# Side-chain chemistry at a designed interface with *Treponema* VapC

The binder covers a largely helical surface of the ribonuclease VapC from *Treponema*, where exposed nonpolar side chains are bordered by arginine, lysine and glutamate. All structures and binding outcomes described here are computed predictions, not measurements.

The target sequence is: MGTFLMLYLCDTCILIDYLRGKLEAQQKLQQDREQGLGMSSVTYMELMVGALNKREAGIIKKAFSDFEIVEISETISIKAKHLIEKYTKSHGLLIPDALIASTALELGLPLYTTNIKDFRFITDLILA

The starting design, a 90-residue minibinder, is: NPFRIRLKGKNGEDLVFDSELPVIGLRIAPKFFPDEAEELEEEFEELLEVVEDLLENGDFDDEEREIVEDVIEEIEDALEEIRERIRRRR

The two are predicted to dock like this:
Amino acid sequence: MGTFLMLYLCDTCILIDYLRGKLEAQQKLQQDREQGLGMSSVTYMELMVGALNKREAGIIKKAFSDFEIVEISETISIKAKHLIEKYTKSHGLLIPDALIASTALELGLPLYTTNIKDFRFITDLILA
Amino acid sequence: NPFRIRLKGKNGEDLVFDSELPVIGLRIAPKFFPDEAEELEEEFEELLEVVEDLLENGDFDDEEREIVEDVIEEIEDALEEIRERIRRRR
């Protein structure tokens, strides 16, 4: 707990925008990464599935090697289950987003996303 | 220069051609941004033109040339996939 300091959690769309060179994502992540950034293991897995082969997977790993990868703990899983129960019928909350939001909530971290409308309705979630 | 591809030479030195991260990011993007297909198509077309110009104007040995040609094929394959997604939406 006290040895890892994270400024915020990045969702998958932000990291993809960074990779493809979108200016806003590039500037913000470059500005902030020395303070410690993280991603959910869900996001990590999505990036690995997106890679064409092991070479690309290695390049992605290196590009974000300074990011903390937050595992899905039992408490995160329980939170995600509750978020789905609460928001999937009312707001269309999907499983990957529930897990990512629950990770941010469990750690008390803001979530950086361009997809504000998919997360704004979640009580107590701070968006960066 | 928007492209760097990082290769290892025969003696372990870095041979740098700027394009790896944008190519990877653009290939992954359609899965996560399905409503941006036309924008992504334009981004890929722009990338393809730059890499083709690099191949034409660059001073590459046979191995380096093959790697750049492989990148072009990856971009062309991704372009066809995006164009198919656009056709299906119409």

The binder lays its second helix across the target's I16, L19, I59 and I60, while its glutamates meet the target's R20, K22 and R55. Every change is made in the binder, and each variant is compared with the working design, the best obtained up to that point.

## The basic rim and the surface around I16

E43M replaces a glutamate in the binder's third helix that forms a salt bridge with the target's K22. The change seems to diminish predicted affinity sharply, and the variant cannot be placed on the target with confidence. Methionine is similarly long but neutral, which suggests that the charge matters.

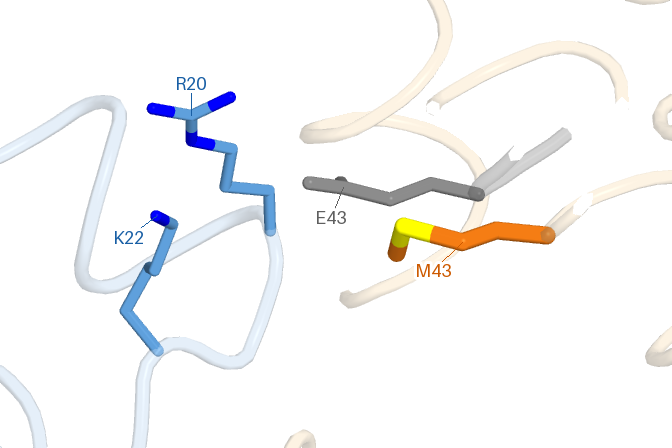
E43M beside the target's R20 and K22, with the old side chain in gray, the new one in orange and target residues in blue. Dashes in these pictures mark polar contacts in a single prediction; some don't hold up in repeat predictions, and the text doesn't count them.

F32R alters a second-helix phenylalanine that rests against the target's T12, I16 and E46. This variant is predicted to perform far worse than the working design, and no reliable binding arrangement emerges. Arginine might in principle pair with E46, but that apparently cannot repay the loss of an aromatic ring against I16.

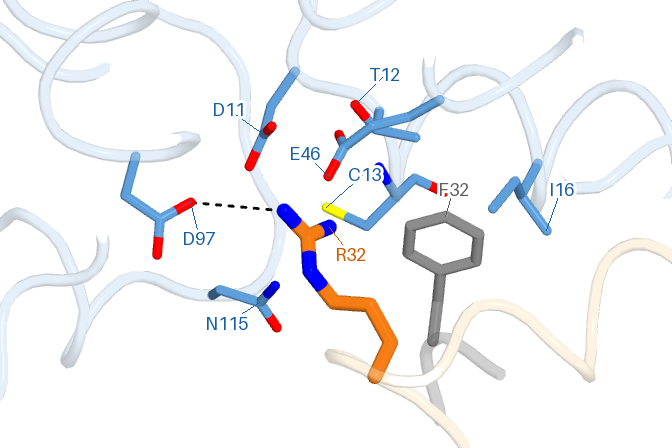
F32R among target residues including T12, I16 and E46.

E20K/L40F reverses the charge of a second-helix glutamate paired with the target's R55, and enlarges a third-helix leucine that only grazes the target's R20. In the prediction, the binder ends up binding worse, with its position uncertain. Repulsion between the new lysine and R55 is plausible, although its effect cannot be separated from that of the phenylalanine.

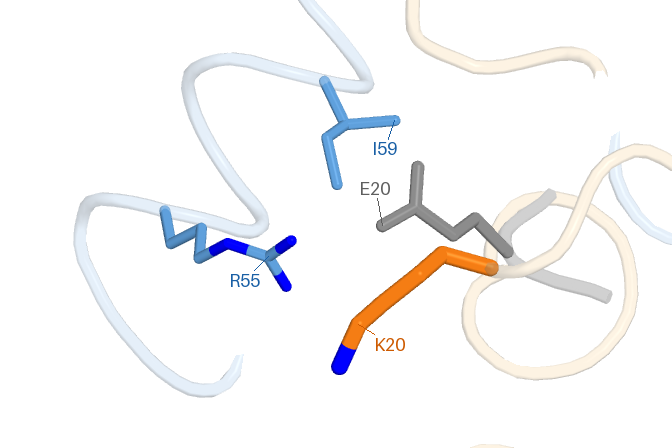
E20K near the target's R55 and I59.

F33R acts on the loop after the second helix, where the binder's phenylalanine lies against the target's C13, I16 and R20. The change is computed to be strongly unfavorable for binding and leaves no dependable model of the complex. It probably sacrifices nonpolar packing while bringing a positive charge close to R20.

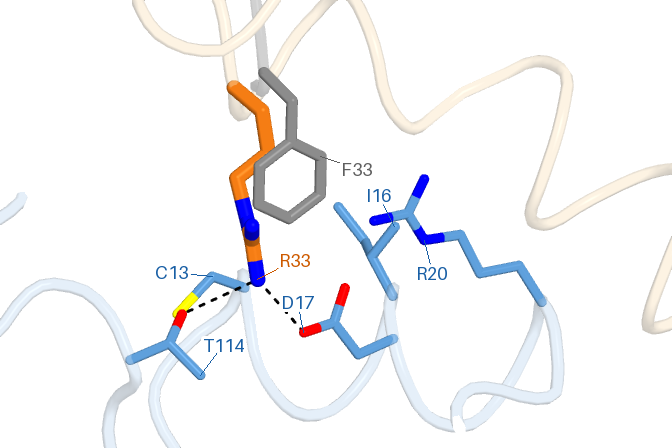
F33R with the target's C13, I16, D17, R20 and T114.

F33W puts a larger aromatic in place of the same ring on C13, I16 and R20. With the working design as reference, the prediction is far worse, and the binding geometry is again unresolved. Aromatic character alone is evidently insufficient, so the site may select for the size and shape of phenylalanine.

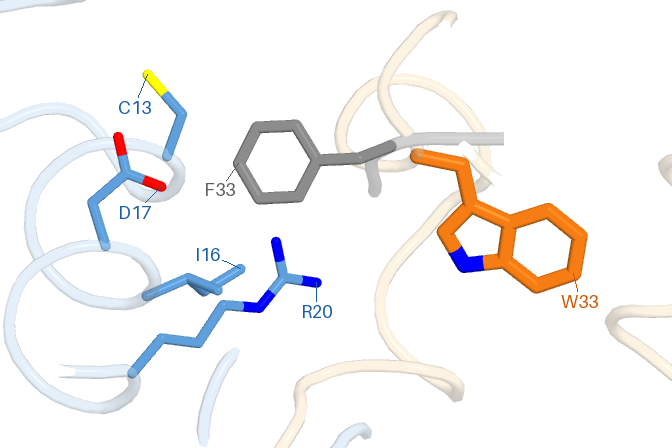
F33W with the target's C13, I16, D17 and R20.

E43A shortens the binder glutamate that pairs with the target's K22. It seems to reduce predicted affinity greatly, leaving no trustworthy placement. Since a small neutral residue fares as poorly as a long one, the missing carboxylate is the likelier cause.

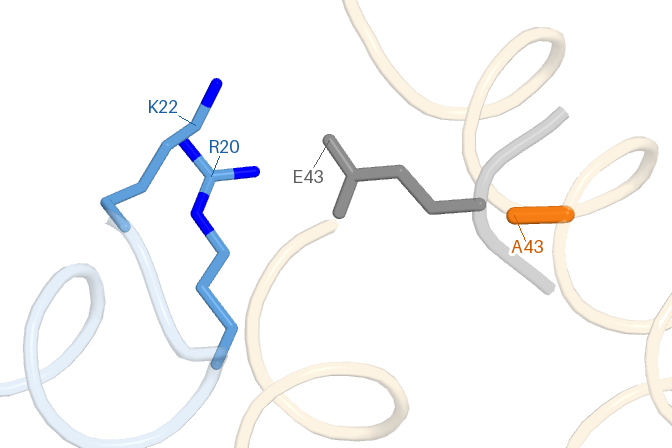
E43A near the target's R20 and K22.

## The second helix and its acidic neighbors

S19I replaces a second-helix serine with no persistent target contact. Against the target, this variant is predicted to perform better, and it becomes the working design. The isoleucine makes no lasting contact either, and the binder's F33 loses its packing against the target's R20. The contacts do not explain the gain.

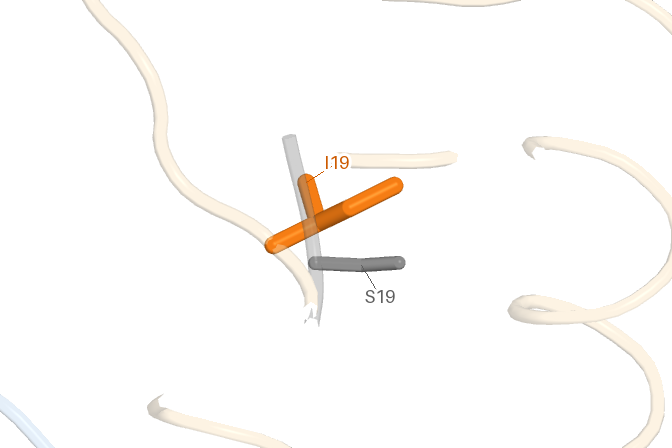
S19I, with no target residue close enough to be drawn.

I28E/E39Y changes a second-helix isoleucine seated on the target's I16 and G50, along with a third-helix glutamate that now bridges to the target's R20 and K22. The binder ends up with far weaker predicted binding and no well-defined position. Placing a charge on a nonpolar patch and withdrawing one from the basic rim could each be responsible.

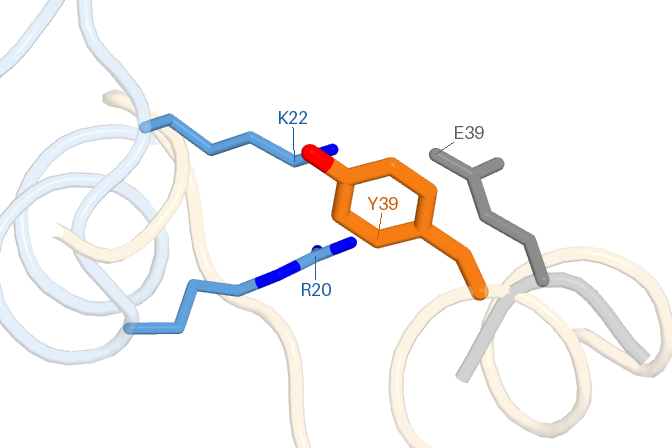
E39Y near the target's R20 and K22, with the variant superimposed on the earlier design's pose.

E20Y/I24S replaces the binder's partner for the target's R55, together with a second-helix isoleucine that lies against the target's E56, I59 and I60. The pair is predicted to be highly unfavorable for binding, and the complex cannot be modelled reliably. Tyrosine lacks the negative charge and serine offers little nonpolar surface, but their separate costs are unknown.

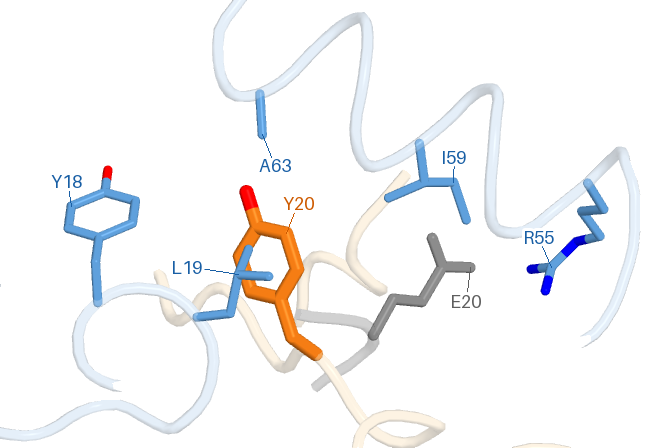
E20Y near the target's R55, I59 and A63, with the variant overlaid on the earlier design's pose.

E43M is tested again in the S19I background, where the binder's glutamate pairs with the target's R20 as well as K22. Relative to the working design, the computed outcome is far worse, with no convincing docked structure. The apparent need for an acid here persists.

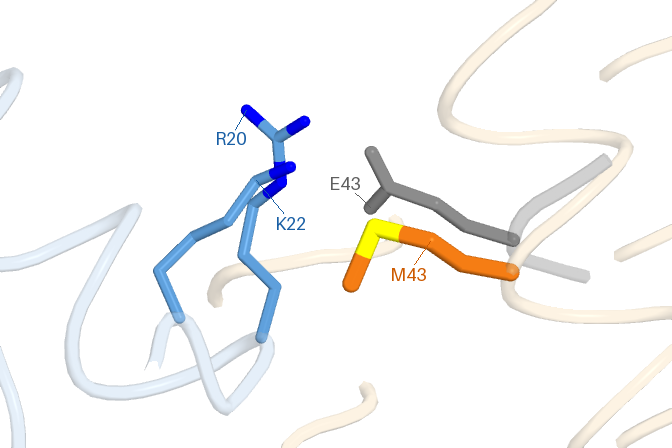
E43M beside the target's R20 and K22, with the variant laid over the earlier design's pose.

I28Y enlarges the binder isoleucine that contacts the target's I16 and G50. It appears to weaken predicted affinity severely, and the binder's placement becomes uncertain. Glycine lets a partner approach the target backbone closely, so this spot may suit a compact aliphatic group better than a long ring with a polar tip.

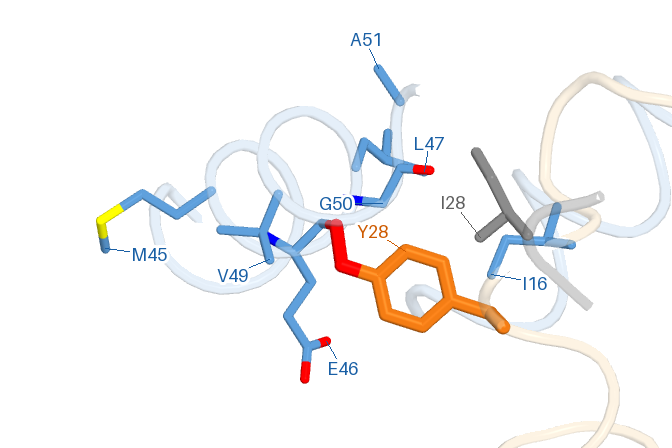
I28Y among target residues including I16, E46 and G50.

## The target's L19 to K22 segment

P22F replaces a proline in the binder's second helix that only brushes the target's L19 and R20. The variant is predicted to perform far better than the working design and takes its place. The new ring packs against the target's R20 and G21. Elsewhere, the binder's R6 gains a hydrogen bond to the target's Q26, and the binder's F17 settles against the target's I59 and K62. The ring probably fills unused space, and removing proline may also let the helix seat more closely.

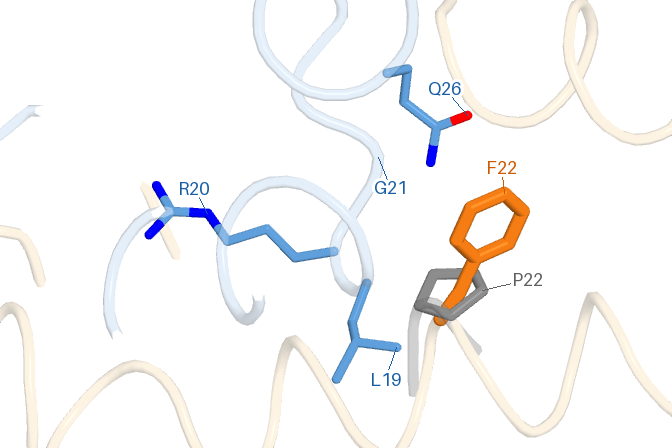
P22F with the target's L19, R20, G21 and Q26.

E43W puts a large aromatic in place of the binder glutamate paired with the target's R20 and K22. The binder ends up binding far worse in the prediction, without a credible orientation. Tryptophan can stack against cationic groups, but like methionine and alanine it seems unable to stand in for the negative charge.

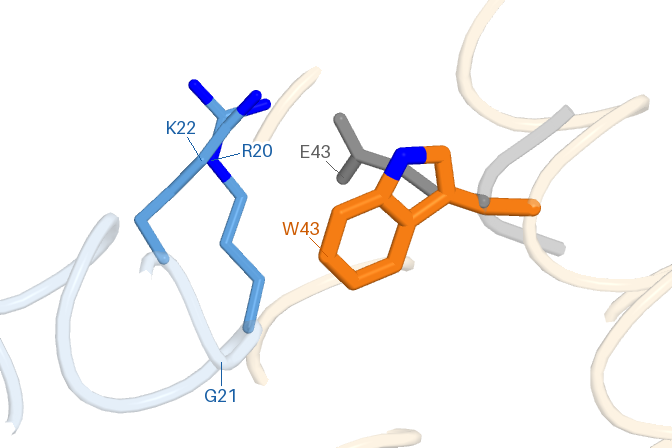
E43W near the target's R20, G21 and K22.

F3Y/L21M changes a first-helix phenylalanine in marginal contact with the target's R20, and a second-helix leucine resting on the target's L19 and A63. The combination is computed to be favorable for binding and is carried forward. The tyrosine packs against R20 and hydrogen-bonds to its backbone, while the methionine lies on the target's Y18 and L19. The binder's F22 gains a backbone-to-backbone hydrogen bond with L19, although the R6 hydrogen bond to Q26 is lost. The added hydroxyl and the flexible methionine could both improve the fit, and neither can be credited alone.

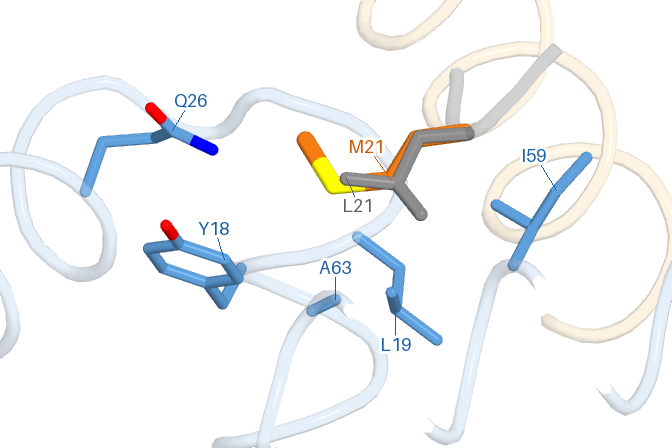
L21M among target residues including Y18, L19 and A63.

## The R55 edge and the center of the interface

I67Q replaces a fourth-helix isoleucine that scarcely reaches the target's R55. Compared with the working design, predicted binding is about the same, and the change is not kept. The glutamine makes no persistent target contact. The binder's E74 gains a salt bridge to R55 while its F22 loses packing against the target's R20, shifts that may offset each other.

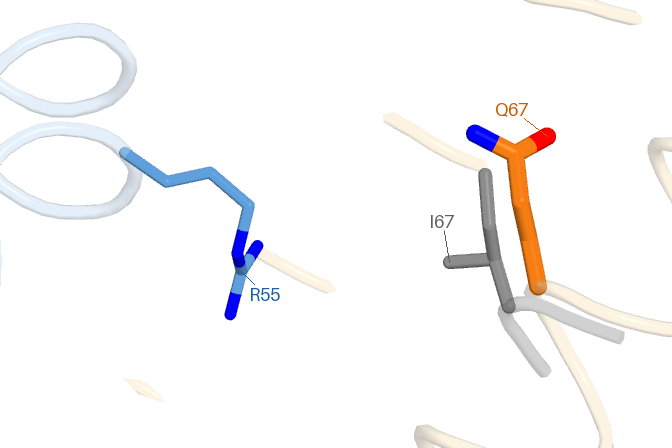
I67Q near the target's R55.

G25W/F33N changes a second-helix glycine lying just within reach of the target's I16, L19 and R20, and the loop phenylalanine now resting on the target's C13, I16 and D17. Together they seem to lower predicted affinity drastically, and no secure arrangement is found. Tryptophan may crowd the close approach that glycine allows, and asparagine gives up the ring's packing. Either could account for the result.

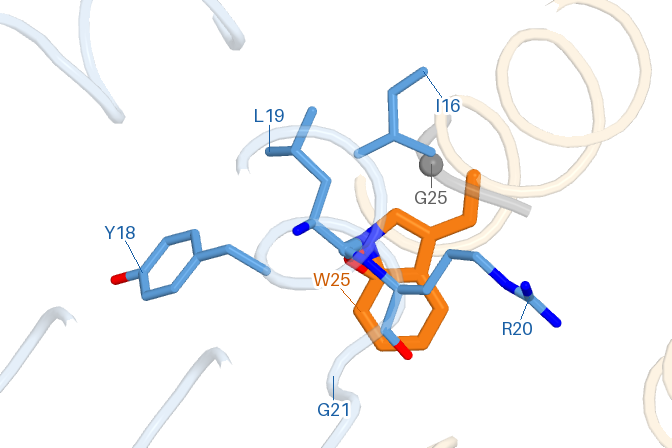
G25W among target residues including I16, L19 and R20.

## The resulting complex

The best design overall carries F3Y/S19I/L21M/P22F. It is predicted to bind far better than the starting design, and its interface is modelled with confidence.

Its sequence is: NPYRIRLKGKNGEDLVFDIEMFVIGLRIAPKFFPDEAEELEEEFEELLEVVEDLLENGDFDDEEREIVEDVIEEIEDALEEIRERIRRRR

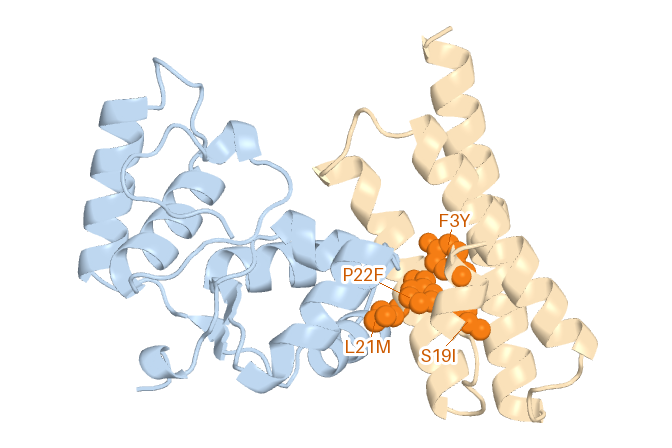
The final complex, with the target in pale blue, the binder in pale orange and side chains that differ from the start as orange spheres.

## What the VapC surface favors

The predictions favor close nonpolar packing around the target's I16, supplied by the binder's I28, F32 and F33. They argue against arginine at either phenylalanine, and against larger rings at positions 28 and 33. The basic rim at the target's R20 and K22 favors glutamate at binder position 43, where every neutral replacement tested is heavily penalized.

The target's Y18 to G21 stretch rewards additional coverage, most clearly by phenylalanine at binder position 22. Tyrosine at 3 and methionine at 21 help as a pair, and isoleucine at 19 helps without an evident contact.

Evidence for the binder's E20 against R55, I24 against I59 and I60, the small G25 and the acidic E39 comes only from paired changes, so retaining them is a precaution. Peripheral position 67 tolerates glutamine. Overall, the predictions favor preserving the fitted nonpolar core and its acidic border while extending contact along the target's L19, R20 and G21.